Fitting a nanobody to ribonuclease H

A binder to this site on ribonuclease H from Bartonella tribocorum has to cover nonpolar side chains spread over helices, strands and loops, while accommodating the charged groups among them. Burying the former is generally favorable, but taking water away from the latter carries a cost.

The target sequence was: MASQQKVVEIYTDGACSGNPGVGGWGAILRWNGHERELYGGNAHTTNNQMELMAAICALKALKEPCLVDLYTDSVYVRNGISKWIEGWKKNNWRTASKSPVKNMELWQTLEDACSCHAVRWHWVKGHAGHPENERADALARKAIAQYRENGRFPT

The starting nanobody was: EVQLVESGGGLVQPGRSLTLSCAASGSISSFDVMGWYRQAPGKQRELVAAIARGAAVYADSVKGRFTISRDNAKNSIYLQMNSLRPEDTALYYCARRDSDDGSDAYWGQGTQVTVSS

This is the structural model for those sequences.
């Protein structure tokens, strides 16, 4: 009998009409042939905040510790994870000018969500040739459209 | 640029315990996924356990018997292997899964674990 590992693929994207403006986020969770789609948004937000929210919400949707392969085309998320976050932590989450790091609470929330899982990050260069990230973008835009029609985001 | 060195393998009897160690040189971020993998003769390499930021994930075949841990001060990860079985016989590799686009995991040379009476 073969053993099974709990490996989840996550594809995320954020979108925003304006900067700031009405924004949405989308995520696709895939494991062992199953899929789950998540999406939501905020009436006053930015694209970078929605990119962070997509990852946060997807990770929080996992019910047990998982090995996660997370795919994003967000340069902002990549730079934070790969370049900035260790320095921010060493400097008590302050910039060189002693101001709080932009989006500090979202970054801290992302770190907490990651602490529950073994997350490996994959940088995707745009949506072209990446159908799952294109689908995540469509989910983010669906959230925005739903807000414009109904005055609320999905629950 | 990261160099990984495994140690702690050996020949043991079924039911006994071993601790494998993996010392890393170079930069290891708290977001890096570190793991133990194994490859038995004639079989594919398989993940045994992975750890990032204190969250650990295990292969079903080792749950309850193996524990992965990380010592950030020593830049090391460990695999405590209890209740060893002949089926655990394999070459065990430490790896970092800090892959960029298309990058493979960094691998050590491996340490042999042989479980036999």
């Amino acid at each position: 009998m073969a053993s099974q590992q709990k490996v989840v693929e996550i594809y995320t994207d954020g979108a925003c009409s304006g900067n700031p403006g009405v924004g949405g986020w989308g995520a696709i969770l895939r494991w062992n042939g199953h899929e789950r789609e998540l999406y939501g948004g905020n009436a006053h937000t930015t694209n970078n905040q929605m990119e962070l929210m997509a990852a946060i919400c997807a990770l929080k949707a996992l019910k047990e510790p998982c090995l996660v392969d997370l795919y994003t085309d967000s340069v902002y998320v990549r730079n934070g994870i790969s370049k900035w976050i260790e320095g921010w932590k060493k400097n008590n989450w302050r910039t060189a000018s002693k101001s709080p790091v932009k989006n500090m609470e979202l970054w801290q929330t992302l770190e907490d969500a990651c602490s529950c899982h073994a997350v490996r990050w994959h940088w995707v260069k745009g949506h072209a040739g990446h159908p799952e990230n294109e689908r995540a973008d469509a989910l983010a835009r669906k959230a925005i459209a739903q807000y414009r029609e109904n005055g609320r985001f999905p629950t | 640029e990261v160099q990984l060195v495994e140690s702690g393998g050996g020949l043991v009897q079924p039911g006994r315990s071993l601790t494998l160690s993996c010392a890393a040189s170079g930069s290891i971020s708290s977001f890096d996924v570190m793991g133990w993998y194994r490859q038995a003769p004639g079989k594919q390499r398989e993940l045994v356990a992975a750890i990032a930021r204190g969250a650990a994930v295990y292969a079903d075949s080792v749950k309850g018997r193996f524990t992965i841990s990380r010592d950030n001060a020593k830049n090391s990860i460990y695999l405590q292997m209890n209740s060893l079985r002949p089926e655990d016989t394999a070459l065990y590799y430490c790896a970092r899964r800090d892959s960029d686009d298309g990058s493979d995991a960094y691998w050590g040379q491996g340490t042999q674990v042989t479980v036999s009476s």

All structures and changes in binding described here were computed, and none was checked by experiment.

Trial 1 made the nanobody edits V33I+V57D+R97D. V33 in CDR1 had touched target A118, V57 in CDR2 had rested on target P65, C66 and L67, and R97 in CDR3 had met target L67, D69 and R120. The variant was predicted to bind far more weakly, and no reliable complex emerged. Placing aspartate against a nonpolar patch may have contributed, though the edits could not be separated.

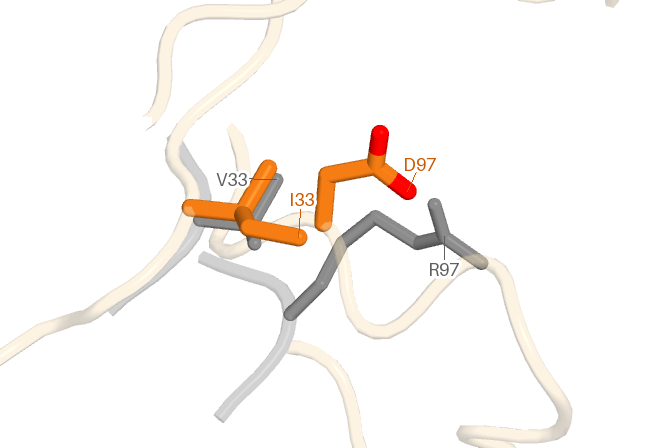
R97D and V33I, with the old binder laid onto the new pose, old side chains gray and new ones orange; target residues, blue in close-ups, are too distant to appear. These views use one predicted model apiece and draw its polar contacts as dashes; the discussion ignores those that don't recur across predictions.

Trial 2 tested R97W alone. The arginine had formed a salt bridge with target D69, but also lay near the positive charge of target R120. The edit was predicted to be highly beneficial and was kept. In a shifted pose, tryptophan lay against R120, binder Y37 hydrogen-bonded to that same arginine, and binder D60 paired with target K6. A broad, neutral ring probably suited R120 better than a second positive charge did.

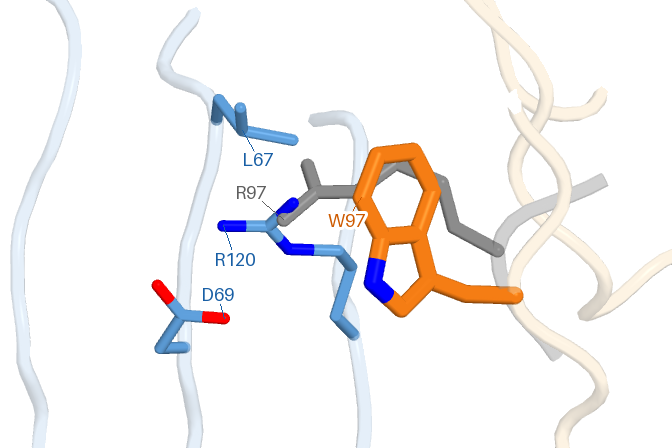
R97W beside target L67, D69 and R120.

Trial 3 introduced A52L+S99Y. A52 had touched target A118, and the backbone of S99 had hydrogen-bonded to target W123. The pair was expected to hurt greatly. Leucine still met A118 and tyrosine reached target I81, V119 and W121, but binder F31 lost target I81 and I85, and binder S30 lost its bond to target E86. The added bulk may have displaced CDR1.

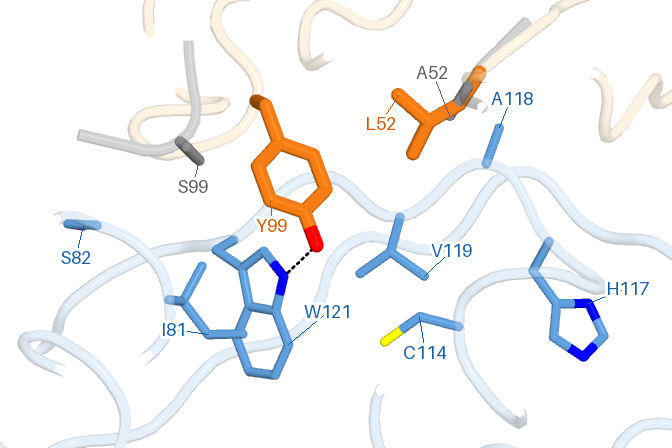
S99Y and A52L among target I81, A118, V119 and W121.

Trial 4, R53Y, replaced a CDR2 arginine that formed a salt bridge with target E111 while sitting near target K89. The edit was predicted to be neutral and was not adopted. Tyrosine found no lasting partner, so losing an attraction and relieving a repulsion may have roughly cancelled.

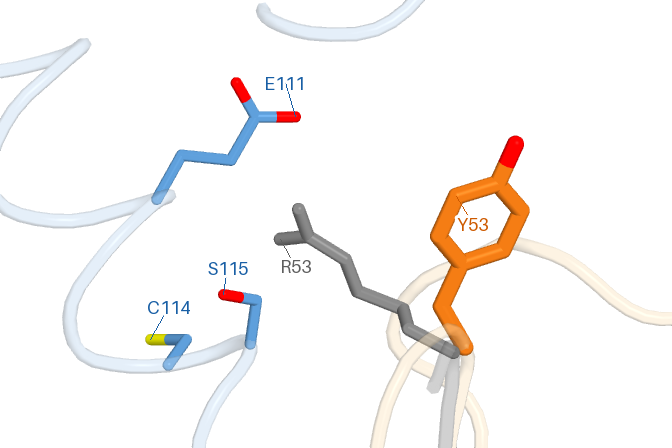
R53Y near target E111, C114 and S115.

Trial 5 combined V33F+V57M+W97M. On the target, V33 had covered A118, V119 and R120, V57 the stretch from P65 to L67, and W97 the adjoining R120. Binding was predicted to be much weaker than for the best design so far. With no dependable pose, crowding by the two enlarged side chains and loss of the tryptophan ring remained only possible causes.

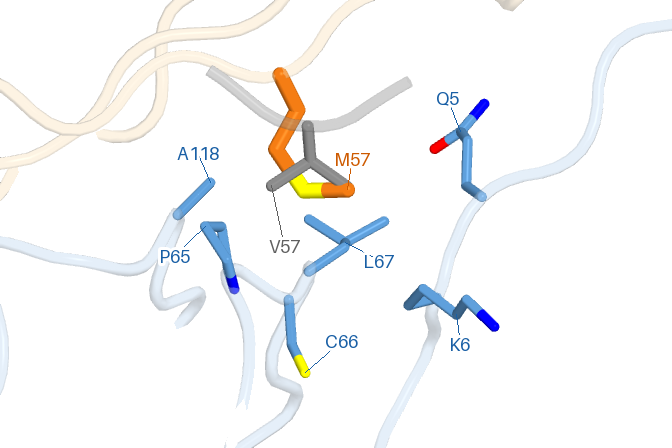
V57M with target P65, C66, L67 and their neighbors.

In trial 6, A55H+V57R+W97Y altered an alanine lying against target C116 and H117, along with the same valine and tryptophan. The combination was predicted to be very harmful. The nanobody could not be placed with confidence, so contacts offered no explanation.

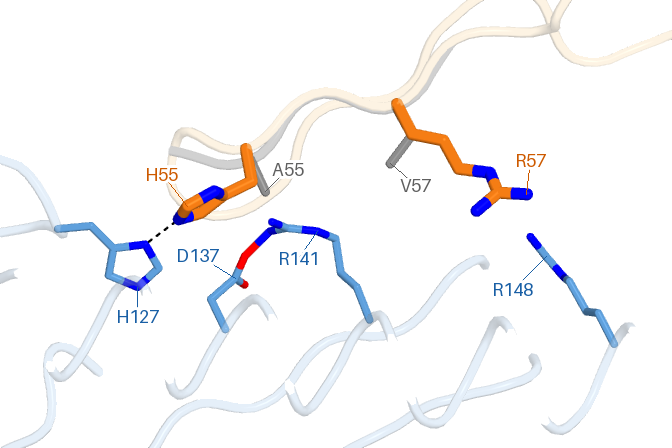
A55H and V57R, with the old binder laid onto the new pose, near target H127, D137, R141 and R148.

Trial 7 made S99P+D100S in CDR3. S99 had bonded through its backbone to target W123, while D100 only grazed target R78, S82 and W123. These edits were expected to help slightly and were carried forward. Proline preserved the bond and added contact with target I81, while serine stayed peripheral. Extra nonpolar contact or a stiffer loop might explain the gain, although neither edit was tested alone.

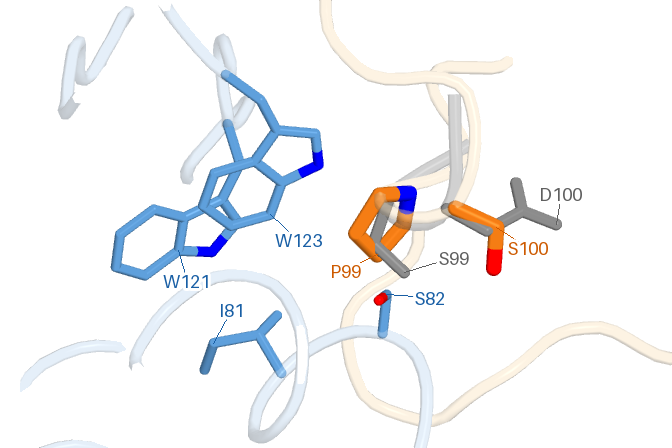
S99P and D100S beside target I81, S82, W121 and W123.

Trial 8 was F31L+A105P. F31 had nestled among target helix residues I81, I85, E111 and C114, whereas A105 had no regular partner. The variant was predicted to bind more weakly. Leucine retained only I81 and proline made no stable contact, suggesting that the smaller side chain at 31 could not span the patch.

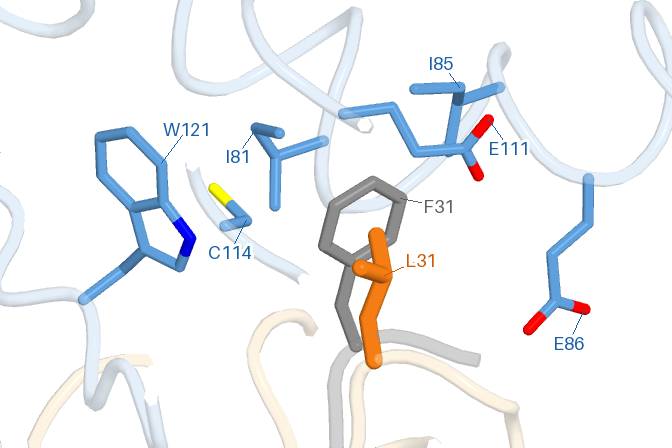
F31L among target I81, I85, E111 and C114.

Trial 9, A55G+W97R+P99S, changed the residues touching target C116 and H117, R120, and I81 and W123, respectively. It was predicted to be strongly deleterious. The pose moved, G55 and S99 made only glancing contact, and R97 regained target D69 but again faced R120. Renewed repulsion and lost packing probably both contributed.

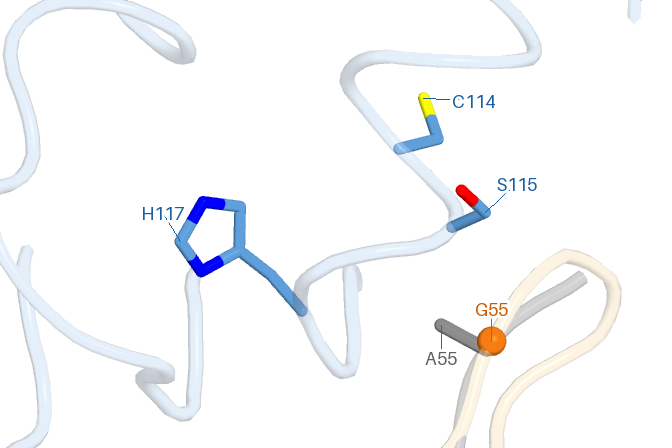
A55G, with the old binder laid onto the new pose, near target C114, S115 and H117.

Trial 10, A52G, removed a CDR2 methyl group that had rested on target A118. This variant was predicted to bind more tightly and became the best design so far. Glycine itself scarcely met the target, but binder R53, V57 and P99 gained packing against target S115, P65 and W123, respectively. Less bulk may have let the surrounding loops settle closer, consistent with the poor showing of the variant carrying leucine here.

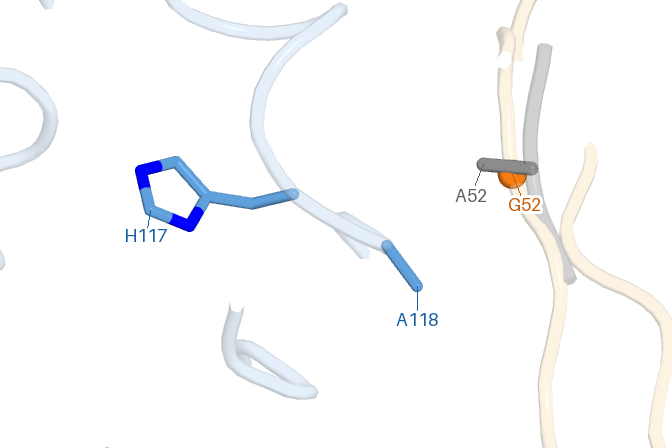
A52G beside target H117 and A118.

Trial 11 joined F31L+A55G+S103P. On the target, F31 had touched I81, I85 and C114, A55 had touched C116 and H117, and S103 had touched H122. Together the edits were expected to hurt. In a shifted pose, glycine made backbone hydrogen bonds with target S115 and H117, but leucine reached only I81 and S82, and binder Y37 lost its bond to target R120. The new bonds apparently did not repay these losses.

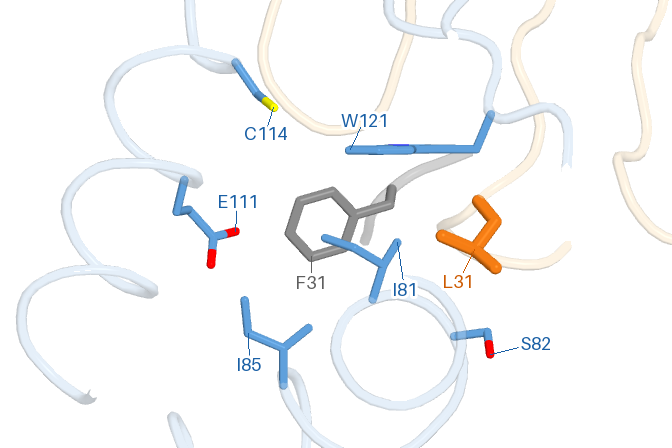
F31L with target I81, S82, I85 and C114.

Trial 12 applied S30R to a CDR1 serine hydrogen-bonded to target E86. The edit was predicted to be harmless but no improvement, and was left out. R30 held no consistent contact and binder F31 lost its helical patch, while binder R53 gained a salt bridge with E86 and CDR3 added contacts. These changes may have offset one another.

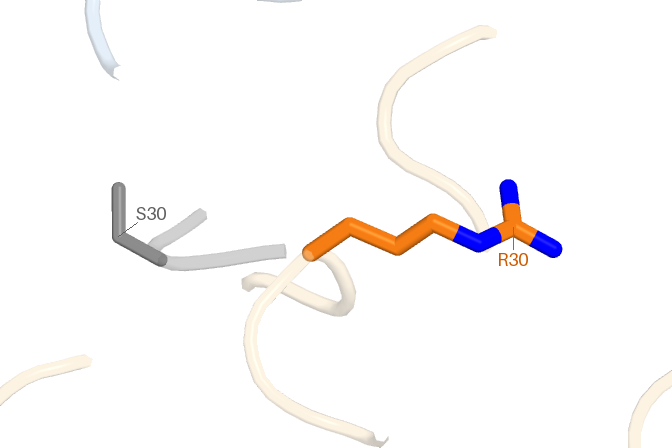
S30R, with the old binder laid onto the new pose and no target residue near enough to draw.

Trial 13 paired F31L+D104H. F31 had again covered target I81, I85 and C114, and D104 had no stable partner. Weaker binding was predicted. Histidine remained unengaged and leucine held only I81. Every variant containing F31L had thus fallen behind, which pointed to the missing ring, although that edit was never isolated.

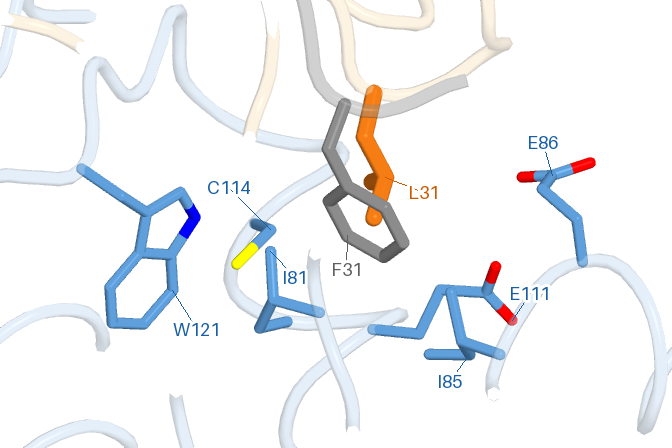
F31L near target I81, I85, C114 and W121.

Trial 14 introduced I28S+G54K+S103P. I28 had made no persistent contact, G54 had brushed target S115, and S103 had lain against target H122. The set was predicted to be slightly helpful and was kept. S28 remained free, K54 only skimmed S115, and P103 eased away from H122. Binder L47 gained contact with target Q5, but the contacts did not clearly explain the improvement.

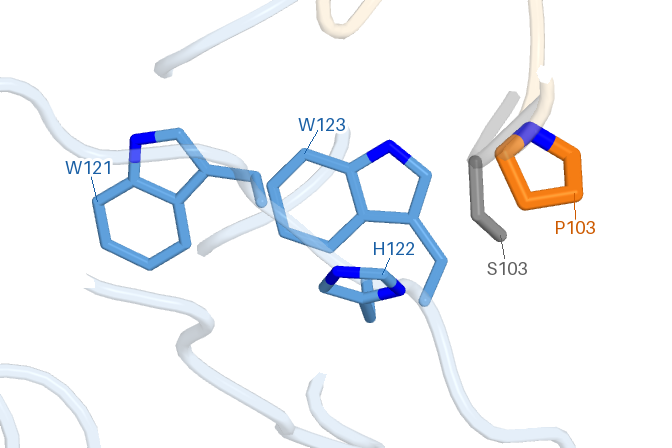
S103P beside target W121, H122 and W123.

The best design overall carried I28S+A52G+G54K+R97W+S99P+D100S+S103P and was predicted to bind far more tightly than the start.

Its sequence was: EVQLVESGGGLVQPGRSLTLSCAASGSSSSFDVMGWYRQAPGKQRELVAAIGRKAAVYADSVKGRFTISRDNAKNSIYLQMNSLRPEDTALYYCARWDPSDGPDAYWGQGTQVTVSS

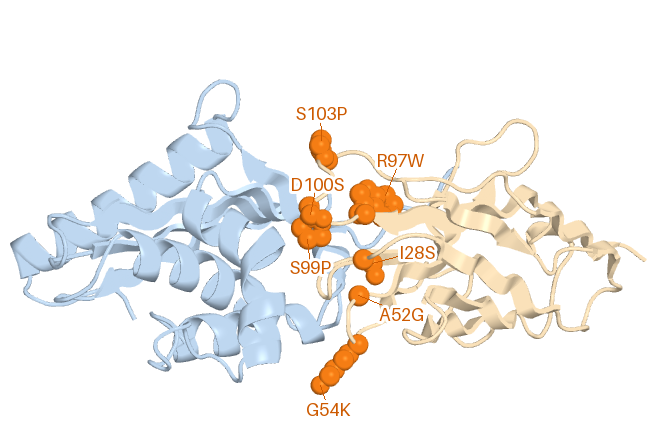
The final complex, with the target pale blue, the binder pale orange and side chains that differ from the start as orange spheres.

The predictions favored a binder with aromatic side chains at two positions: phenylalanine at 31, spanning target I81, I85 and C114, and tryptophan at 97, lying against target R120. Compact nonpolar residues filled out the interface, with V33 on the target strand at A118, A55 on target C116 and H117, V57 on target P65 to L67, and P99 on target I81, W121 and W123. Binder S30 and Y37 supplied hydrogen bonds to target E86 and R120, and glycine was preferred at 52. The predictions argued against arginine at 97 and, on the evidence of combined edits only, against leucine at 31 and bulkier or charged residues at 33, 52, 55 and 57.